# Reading an antibody interface through its mutants

The target was the molybdopterin synthase sulfur carrier subunit from Saccharospirillaceae.

Target sequence: MSTYTVKFFARLREQTGTGSLEVPLEDAATLSALKAYLLAQYPQWQGALSGQLLTAVNQTMVSGDQTLKAGDEVAWFPPVTGG

Starting antibody Fv, with the heavy chain (HC) and light chain (LC) each numbered sequentially: VH: EVQLVESGGGLVQPGGSLRLSCAASGFTFSSSLMNWVRQAPGKGLEWVGEIENKAGSYTTHYAESVKGRFTISRDDSKNSLYLQMNSLKTEDTAVYYCARESFEHTPYDWHYTGFDPWGQGTTVTVSS VL: DIVMTQTPLSLSVTPGQPASISCKSSQSFNDIFARTIINWVLQKPGQSPQRLIYELSNRLSGVPDRFSGSGSGTDFTLKISRVEAEDVGVYYCMQEWNGFTFGQGTKLEIK

Predicted complex (target, then binder):
């Protein structure tokens, strides 16, 4: 089964209670599908994932929807003033 | 005050088992992600594993060196973290620390800031 | 696994002189992510480890301003501008991008 990794940083780790998980590519093949998929699977994450998140795919910041592939790393950060 | 206190260390023969405990106080343990880190005599720090909170379904992650032999668990009603160690080897001899993942907190966001606090450690000696 | 390699492993410094500790990761990090995932930990003699620097360059409350962290890509540095006797101990870099891994440690001693 082909999967990609979702990583949570900063408050998202505490609020989701996890640092990462594997997502089957066939279940969510785009960034927009990923967020919807996770909220369907983990309704308790609504507060953590609500609003706009900073998103990177394979360490490159992205601002729109993107097709994902097996082995990708999706990193989510809250909108923060740090750095 | 925020505290972590480990217990349960001791002398055990190779192939044996031991269960470590970590008692937490002074913070909301049930919301925290918790870790075990060990330090062999005269050596550096080695991460052992992590257990996530209820929102993360209590998922555990382990260093390859202990996977299949060690099990991390927690009891949020007792503010306690556990490490069950089976099939112990001489290379598992170490001081074992529990540690909380700490997050810098502000009204609108926070950042991960490493492990804080660390416990005082409990010593496990595996020898024949 | 991401390997963190520290140099030197031991450092003997005259009080008042500077010290520099290098940490090199086996994986390169974009500068934005380096600021999120690189930490420094200090273990003083006979004590448990304690946080020193988080998010690459931020000092924890109570850490003197003679400590500074920096770096990019694969190369990260902890500097102490004027070493004092209380600075003795073992310094570890740590990454948290993929799991948690520590460098081997650098033992700082007073000459």
């Amino acid at each position: 089964m082909s999967t990609y990794t979702v990583k949570f940083f900063a408050r998202l780790r505490e609020q989701t209670g996890t640092g990462s998980l594997e997502v089957p590519l066939e279940d969510a093949a785009t960034l927009s599908a990923l967020k919807a998929y996770l909220l369907a699977q983990y309704p308790q994450w609504q507060g953590a994932l609500s609003g706009q998140l900073l998103t990177a795919v394979n360490q490159t910041m992205v601002s729109g929807d993107q097709t994902l592939k097996a082995g990708d790393e999706v990193a989510w950060f809250p909108p923060v003033t740090g750095g | 005050e925020v505290q972590l206190v480990e217990s349960g260390g001791g002398l055990v023969q190779p192939g044996g088992s031991l269960r470590l405990s970590c008692a937490a106080s002074g913070f909301t343990f049930s919301s925290s992600l918790m870790n075990w880190v060990r330090q062999a005599p005269g050596k550096g720090l080695e991460w052992v594993g992590e257990i996530e909170n209820k929102a993360g379904s209590y998922t555990t992650h382990y260093a390859e060196s202990v996977k299949g032999r060690f099990t991390i668990s927690r009891d949020d009603s007792k503010n306690s973290l556990y490490l069950q160690m089976n099939s112990l080897k001489t290379e598992d001899t170490a001081v074992y620390y529990c540690a909380r993942e700490s997050f810098e907190h502000t009204p609108y966001d926070w950042h991960y800031t490493g492990f804080d606090p660390w416990g005082q450690g409990t010593t496990v000696t595996v020898s024949s | 696994d991401i390997v963190m390699t520290q140099t030197p492993l031991s450092l003997s410094v005259t009080p008042g002189q500077p010290a520099s500790i290098s940490c090199k990761s086996s994986q390169s990090f974009n500068d934005i992510f380096a600021r999120t995932i690189i930490n420094w930990v200090l273990q003083k003699p006979g004590q448990s480890p304690q946080r020193l620097i988080y998010e690459l360059s931020n000092r924890l409350s109570g850490v003197p301003d003679r400590f500074s962290g920096s770096g990019s890509g694969t190369d990260f540095t902890l500097k102490i501008s004027r070493v004092e006797a209380e600075d003795v101990g073992v310094y570890y870099c740590m990454q948290e991008w993929n799991g948690f891994t520590f460098g081997q440690g650098t033992k700082l001693e007073i000459k």

All structures and outcomes described here were predicted by a model, and none was measured.

## 1. HC G56Y

The first mutant put a tyrosine in place of HC Gly56, in CDR-H2. The starting design, which served as the template, had no reliable placement on the target, so the glycine's contacts were unknown. Predicted binding was weaker. The mutant could not be placed either, leaving no contacts to explain the loss, although glycine often permits loop shapes that strain other residues.

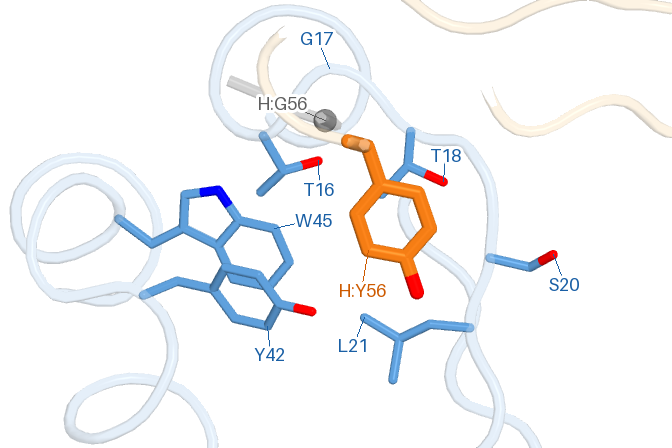
HC G56Y near target Thr16, Gly17 and Tyr42, with the old residue in gray, the new one in orange and the target's residues in blue. These views use one predicted model apiece and draw its polar contacts as dashes; only those that persist from model to model count as bonds in the text.

## 2. HC D109G

HC Asp109, a CDR-H3 residue with no assignable contacts, became glycine. This mutant came out behind in the prediction and was dropped. The change removed a negative charge and may have loosened the loop, but without a settled complex the cause remained open.

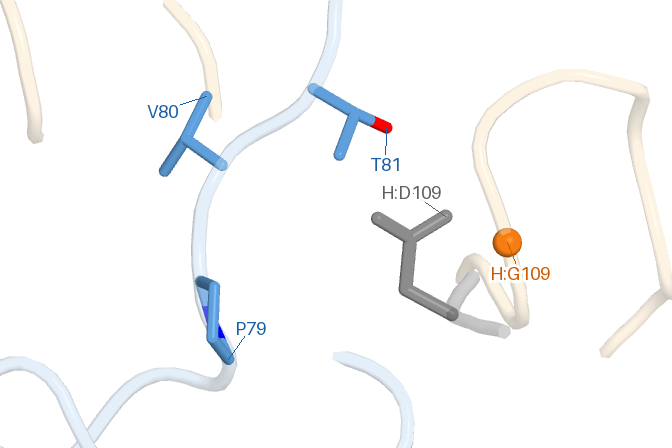
HC D109G beside target Pro79, Val80 and Thr81.

## 3. LC T36V

In CDR-L1, LC Thr36, whose partners were also unknown, was changed to valine, trading a hydroxyl for a methyl group. Predicted binding was about the same. The model did place this mutant, with the valine against target Phe9, a natural neighbor for a nonpolar side chain. That brought no clear gain, and the template kept its threonine.

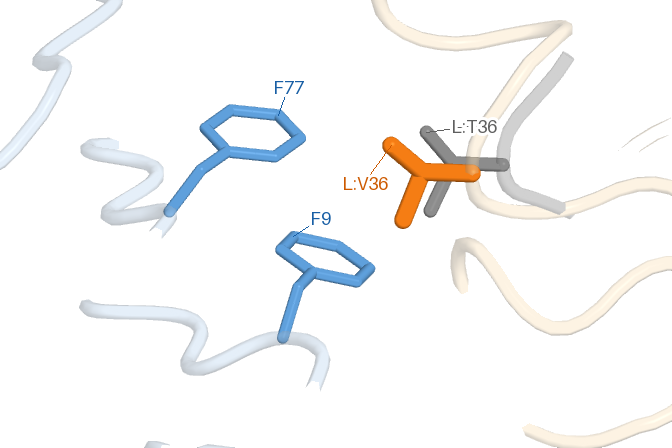
LC T36V with target Phe9 and Phe77.

## 4. LC F33R

Arginine replaced LC Phe33 in CDR-L1, where the ring had no defined contacts. The mutant was expected to be a weaker binder and was set aside. Its position on the target stayed uncertain, so a poor fit for the long, charged side chain could only be a guess.

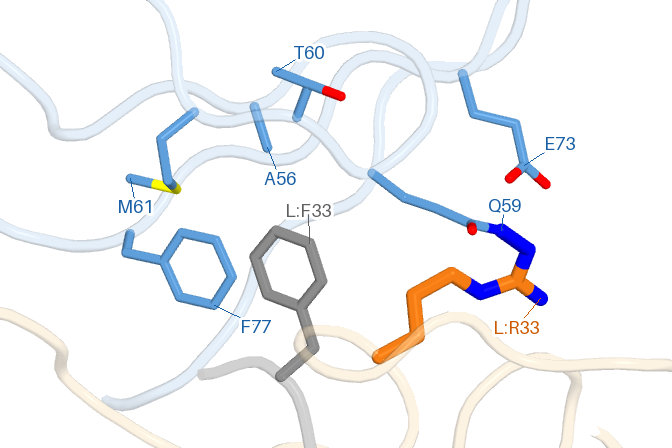
LC F33R among target Gln59, Met61 and Phe77.

## 5. HC S31N

HC Ser31 in CDR-H1, with no known target partner, became the somewhat larger asparagine. The change was predicted to be tolerated. Swapping one small polar residue for another yielded no dependable view of the interface, and the template stayed as it was.

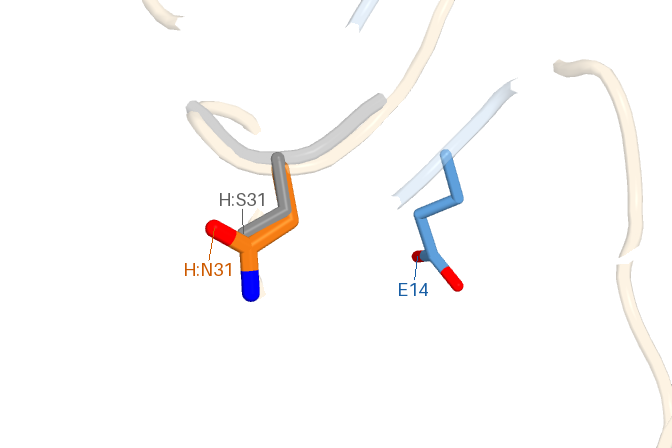
HC S31N and target Glu14.

## 6. HC L33Y and LC N30L

This mutant combined tyrosine for HC Leu33 in CDR-H1 with leucine for LC Asn30 in CDR-L1. Neither original residue had contacts that could be trusted. Together the changes were predicted to be damaging, and neither was kept. The complex remained unresolved, and the loss could not be assigned to either change alone.

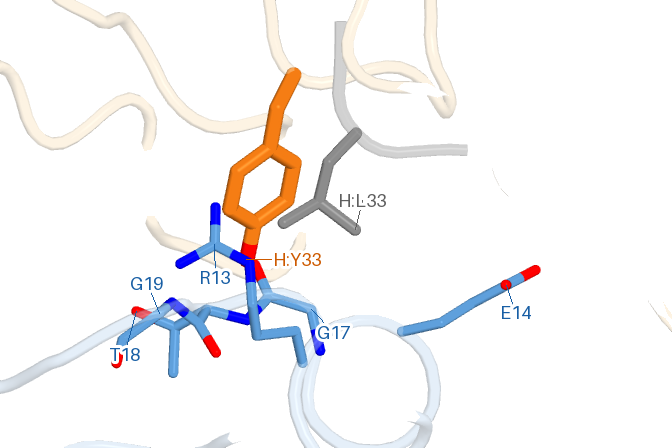
HC L33Y near target Arg13, Glu14, Gly17 and Thr18.

## 7. HC W110Q and LC E96V

HC Trp110 in CDR-H3 became glutamine, while LC Glu96 in CDR-L3 became valine. What either had touched in the template was unclear. The pair came out level in the prediction and was not carried forward. Giving up a large ring and a negative charge had little net effect, and no convincing binding arrangement emerged.

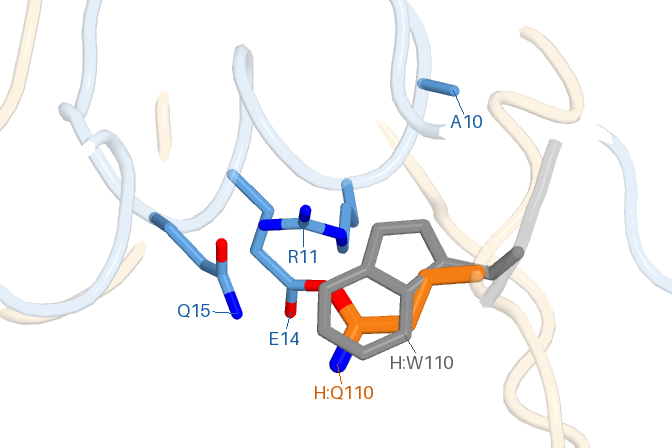
HC W110Q with target Arg11, Glu14 and Gln15.

## 8. HC A55L

Leucine took the place of HC Ala55, a CDR-H2 residue with undetermined contacts. The mutant was expected to bind about as well as the template, which kept its alanine. The model still could not settle on a complex, so there was no telling whether the added bulk reached the target.

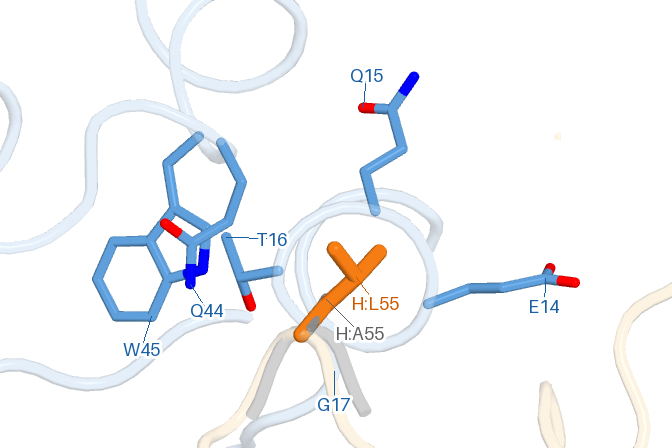
HC A55L near target Thr16, Gln44 and Trp45.

## 9. LC F33I

LC Phe33 in CDR-L1, still without defined partners, was changed to isoleucine. This mutant came out ahead in the prediction and became the template.

The antibody now had a credible placement, with LC Ile33 resting against target Gln59, in a loop, and target Phe77, on a strand. Since arginine had done worse than phenylalanine and isoleucine better, the site probably preferred a compact nonpolar side chain to a broad ring or a long charged one.

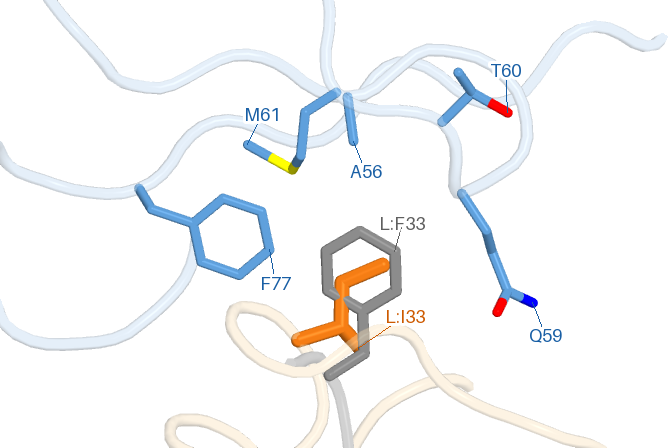
LC F33I with target Gln59, Met61 and Phe77.

## 10. HC S57N

HC Ser57 in CDR-H2, which only grazed target Tyr42, became asparagine. Predicted binding was essentially unchanged, and the serine stayed. The asparagine made no lasting contact with the target, suggesting that this position lay at the rim of the interface and contributed little.

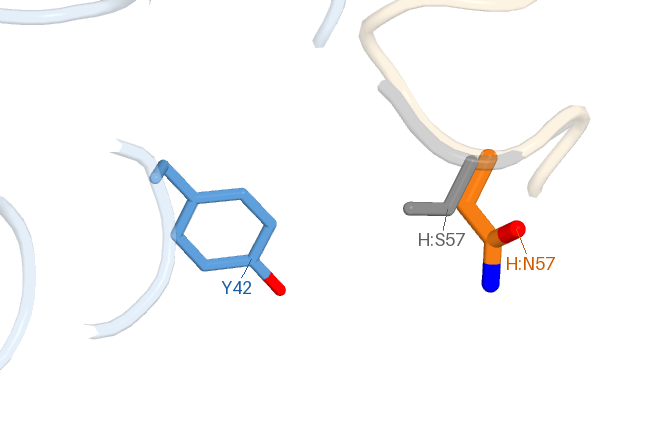
HC S57N and target Tyr42.

## 11. LC N30F

Phenylalanine replaced LC Asn30 in CDR-L1. The asparagine had hydrogen-bonded to the backbone of target Gln59 and leaned against target Met61. The change was predicted to be damaging and was discarded.

LC Phe30 lay against target Gln59 and bonded to it through its own backbone, but the asparagine's side-chain hydrogen bond and the Met61 contact were gone. A new contact between HC Leu33 and target Arg13 did not make up the difference. The rigid ring probably fitted this target loop poorly.

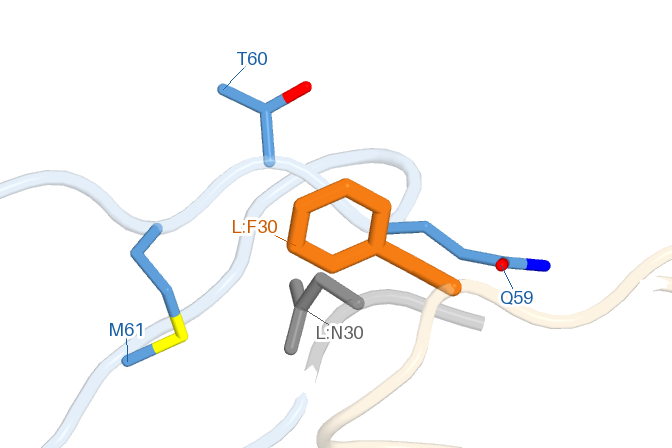
LC N30F beside target Gln59, Thr60 and Met61.

## 12. HC E52G

HC Glu52 in CDR-H2 was changed to glycine. Its side chain had pressed against target Thr18 and formed hydrogen bonds with that residue and with the backbone of target Gly19. Predicted binding was far stronger, and this mutant, carrying both LC F33I and HC E52G, became the template.

The glycine itself only brushed target Gly17, but its neighbors gained contacts. HC Asn53 now hydrogen-bonded to the backbone of target Glu14 and made a backbone-to-backbone bond with Gly17, while HC Leu33 met target Arg13. Removing the glutamate probably gave CDR-H2 the room or flexibility to settle against the end of the target helix and the loop after it. A side chain can make plausible hydrogen bonds and still obstruct a better fit.

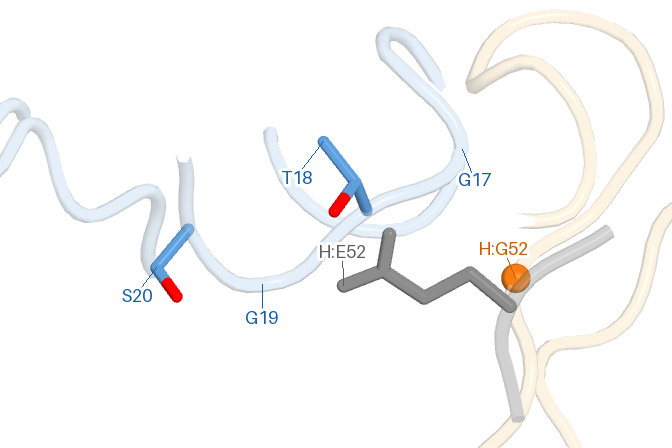
HC E52G along target Gly17, Thr18, Gly19 and Ser20.

## 13. HC W110T and LC E96H

Threonine replaced HC Trp110 in CDR-H3, and histidine replaced LC Glu96 in CDR-L3. The tryptophan had lain across Arg11, Glu14 and Gln15 of the target helix, and the glutamate had touched target Phe9. The mutant was expected to be a stronger binder, so both changes entered the template.

HC Thr110 retained only the Arg11 contact, and LC His96 stayed against Phe9. Elsewhere, HC His105 gained packing and a hydrogen bond with target Glu14, and HC Tyr112 reached target Arg13. In exchange, HC Leu33 left Arg13, HC Asn53 lost its bond to the Glu14 backbone, and HC Phe103 left target Ala10.

The smaller threonine may have let CDR-H3 reseat on the helix, and histidine may have suited the Phe9 ring better than a carboxylate did. Neither change was tested alone, so neither could take the credit. Glutamine and valine at these positions had made no difference in mutant 7, suggesting that the particular replacements or the surrounding template mattered.

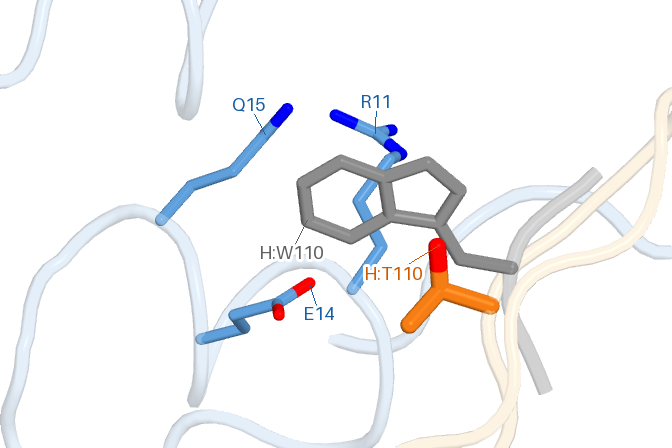
HC W110T with target Arg11, Glu14 and Gln15.

## 14. LC N30L

LC Asn30 was changed to leucine, this time alone. In this template, the asparagine hydrogen-bonded with target Gln59 through both its backbone and its side chain. The mutant finished about even in the prediction and was not adopted.

Leucine preserved the bond from the binder's backbone and nestled against target Gln59, Thr60 and Met61. That packing plausibly offset the lost side-chain bond. Phenylalanine, tried on an earlier template, had given up the same bond without spreading its contacts along the loop.

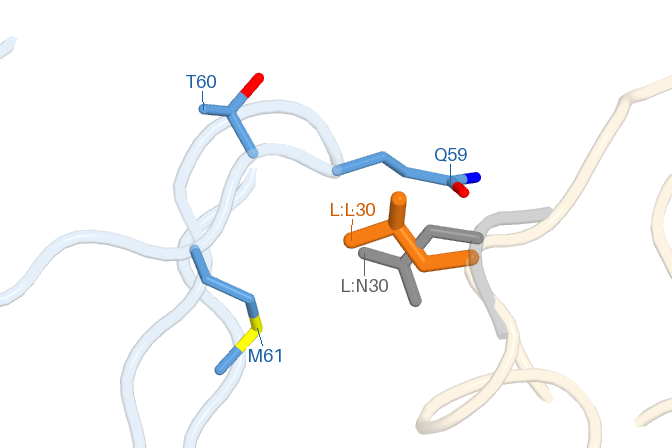
LC N30L beside target Gln59, Thr60 and Met61.

## 15. HC Y112L

HC Tyr112 in CDR-H3, which lay against target Arg13, became leucine. The change was predicted to be tolerated, and the template retained tyrosine.

Leucine kept the Arg13 contact, so an aromatic ring appeared unnecessary here. LC Phe100 also reached Arg13 and LC Asn98 gained a hydrogen bond to target Lys7, while HC Leu33 lost contact with target Thr18. The rearrangement brought no net advantage.

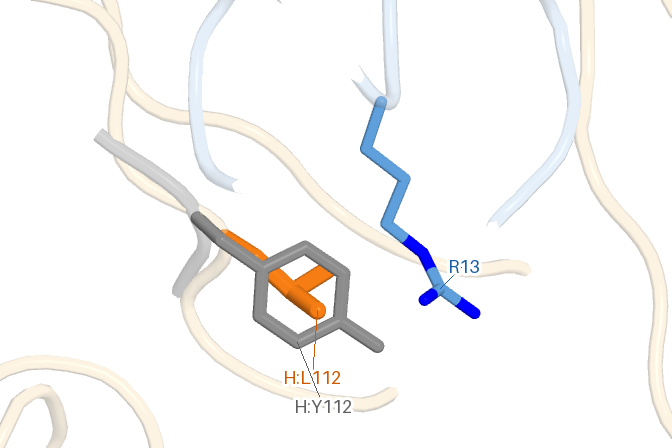
HC Y112L and target Arg13.

## 16. LC I33A

LC Ile33 in CDR-L1, which in this template rested against target Gln59, was trimmed to alanine. Predicted binding was about the same, and isoleucine remained in the template.

Alanine only skimmed target Gln59 and Phe77, but LC Asn30 picked up packing with the former and LC Ile32 with the latter. LC Ser28 lost its backbone hydrogen bond to Gln59, and LC Trp97 its packing with target Glu73. The neighbors seemed able to compensate, which suggested that LC F33I had helped more by removing the ring than by supplying isoleucine in particular.

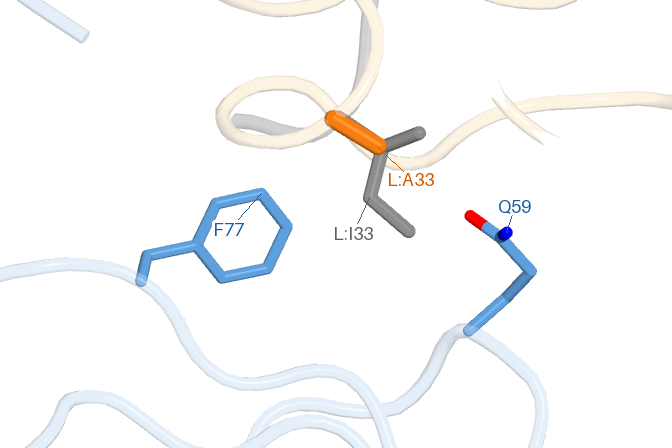
LC I33A with target Gln59 and Phe77.

## 17. HC D109G

The glycine change at HC Asp109 was repeated on the current template, where this CDR-H3 aspartate made only glancing contact with target Thr81. The mutant was expected to be neither a stronger nor a weaker binder, and it was not kept.

Glycine had no persistent target contact, and LC Trp97 lost its hydrogen bond to target Glu73 at no evident cost. The same change had been unfavorable in the starting design, so its effect appeared to depend on the rest of the antibody. The contacts did not reveal why.

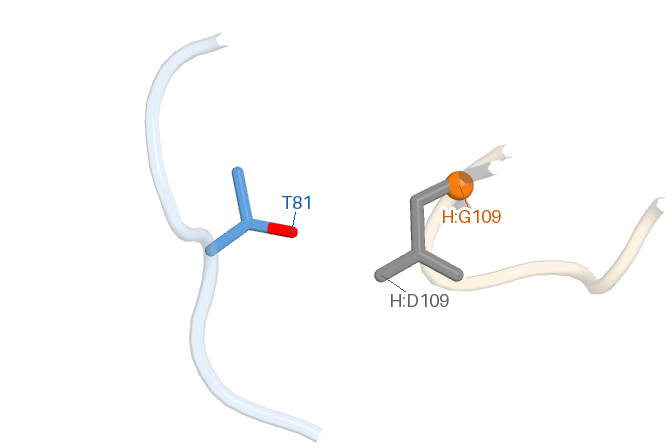
HC D109G and target Thr81.

## The best design

Mutant 13 was the best overall, with far stronger predicted binding than the start and a confidently modelled interface. It carried HC E52G, HC W110T, LC F33I and LC E96H.

Final sequence: VH: EVQLVESGGGLVQPGGSLRLSCAASGFTFSSSLMNWVRQAPGKGLEWVGEIGNKAGSYTTHYAESVKGRFTISRDDSKNSLYLQMNSLKTEDTAVYYCARESFEHTPYDTHYTGFDPWGQGTTVTVSS VL: DIVMTQTPLSLSVTPGQPASISCKSSQSFNDIIARTIINWVLQKPGQSPQRLIYELSNRLSGVPDRFSGSGSGTDFTLKISRVEAEDVGVYYCMQHWNGFTFGQGTKLEIK

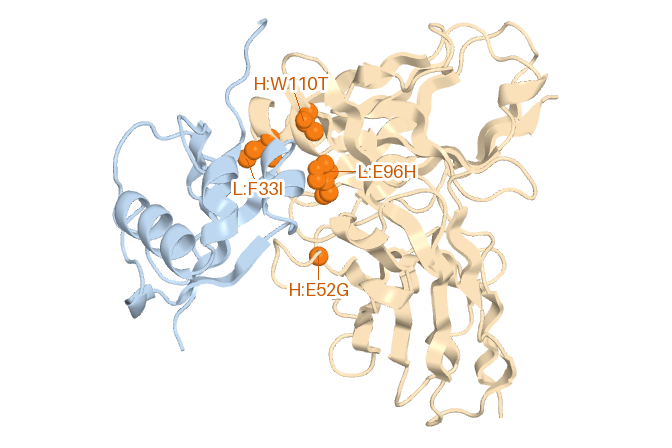
The whole final complex, with the target in pale blue, the binder in pale orange and the side chains that differ from the start as orange spheres.

## What this target wanted from a binder

At the target helix, the predictions favored a design that combined charge pairing with packing. Target Arg13 formed salt bridges with HC Glu50 and HC Glu101 and was flanked by HC Phe103 and HC Tyr112, while HC His105 hydrogen-bonded to target Glu14. Of these binder positions only HC 112 was varied, and leucine served equally well. A small threonine at HC 110, against target Arg11, was favored jointly with histidine at LC 96.

Around target Thr16, Gly17 and Thr18, the predictions favored a close backbone approach by CDR-H2. Glycine at HC 52 gave the largest gain, and HC Asn53 and HC Gly56 bonded backbone to backbone with the target.

On the target strands, the favored design offered rings and branched side chains. LC Thr36, Ile37, His96 and Trp97 gathered around target Phe9, with the tryptophan also reaching target Lys7, Glu73 and Ala75. At the target's Gln59 loop, the model preferred a compact nonpolar residue at LC 33, either isoleucine or alanine, and a hydrogen-bonding asparagine or a well-packed leucine at LC 30.

The predictions argued against glutamate at HC 52, phenylalanine or arginine at LC 33, phenylalanine at LC 30 and, at least in the starting design, tyrosine at HC 56 and glycine at HC 109. In CDR-H2 and CDR-L1 especially, they favored side chains modest enough to let the loops lie close to the target.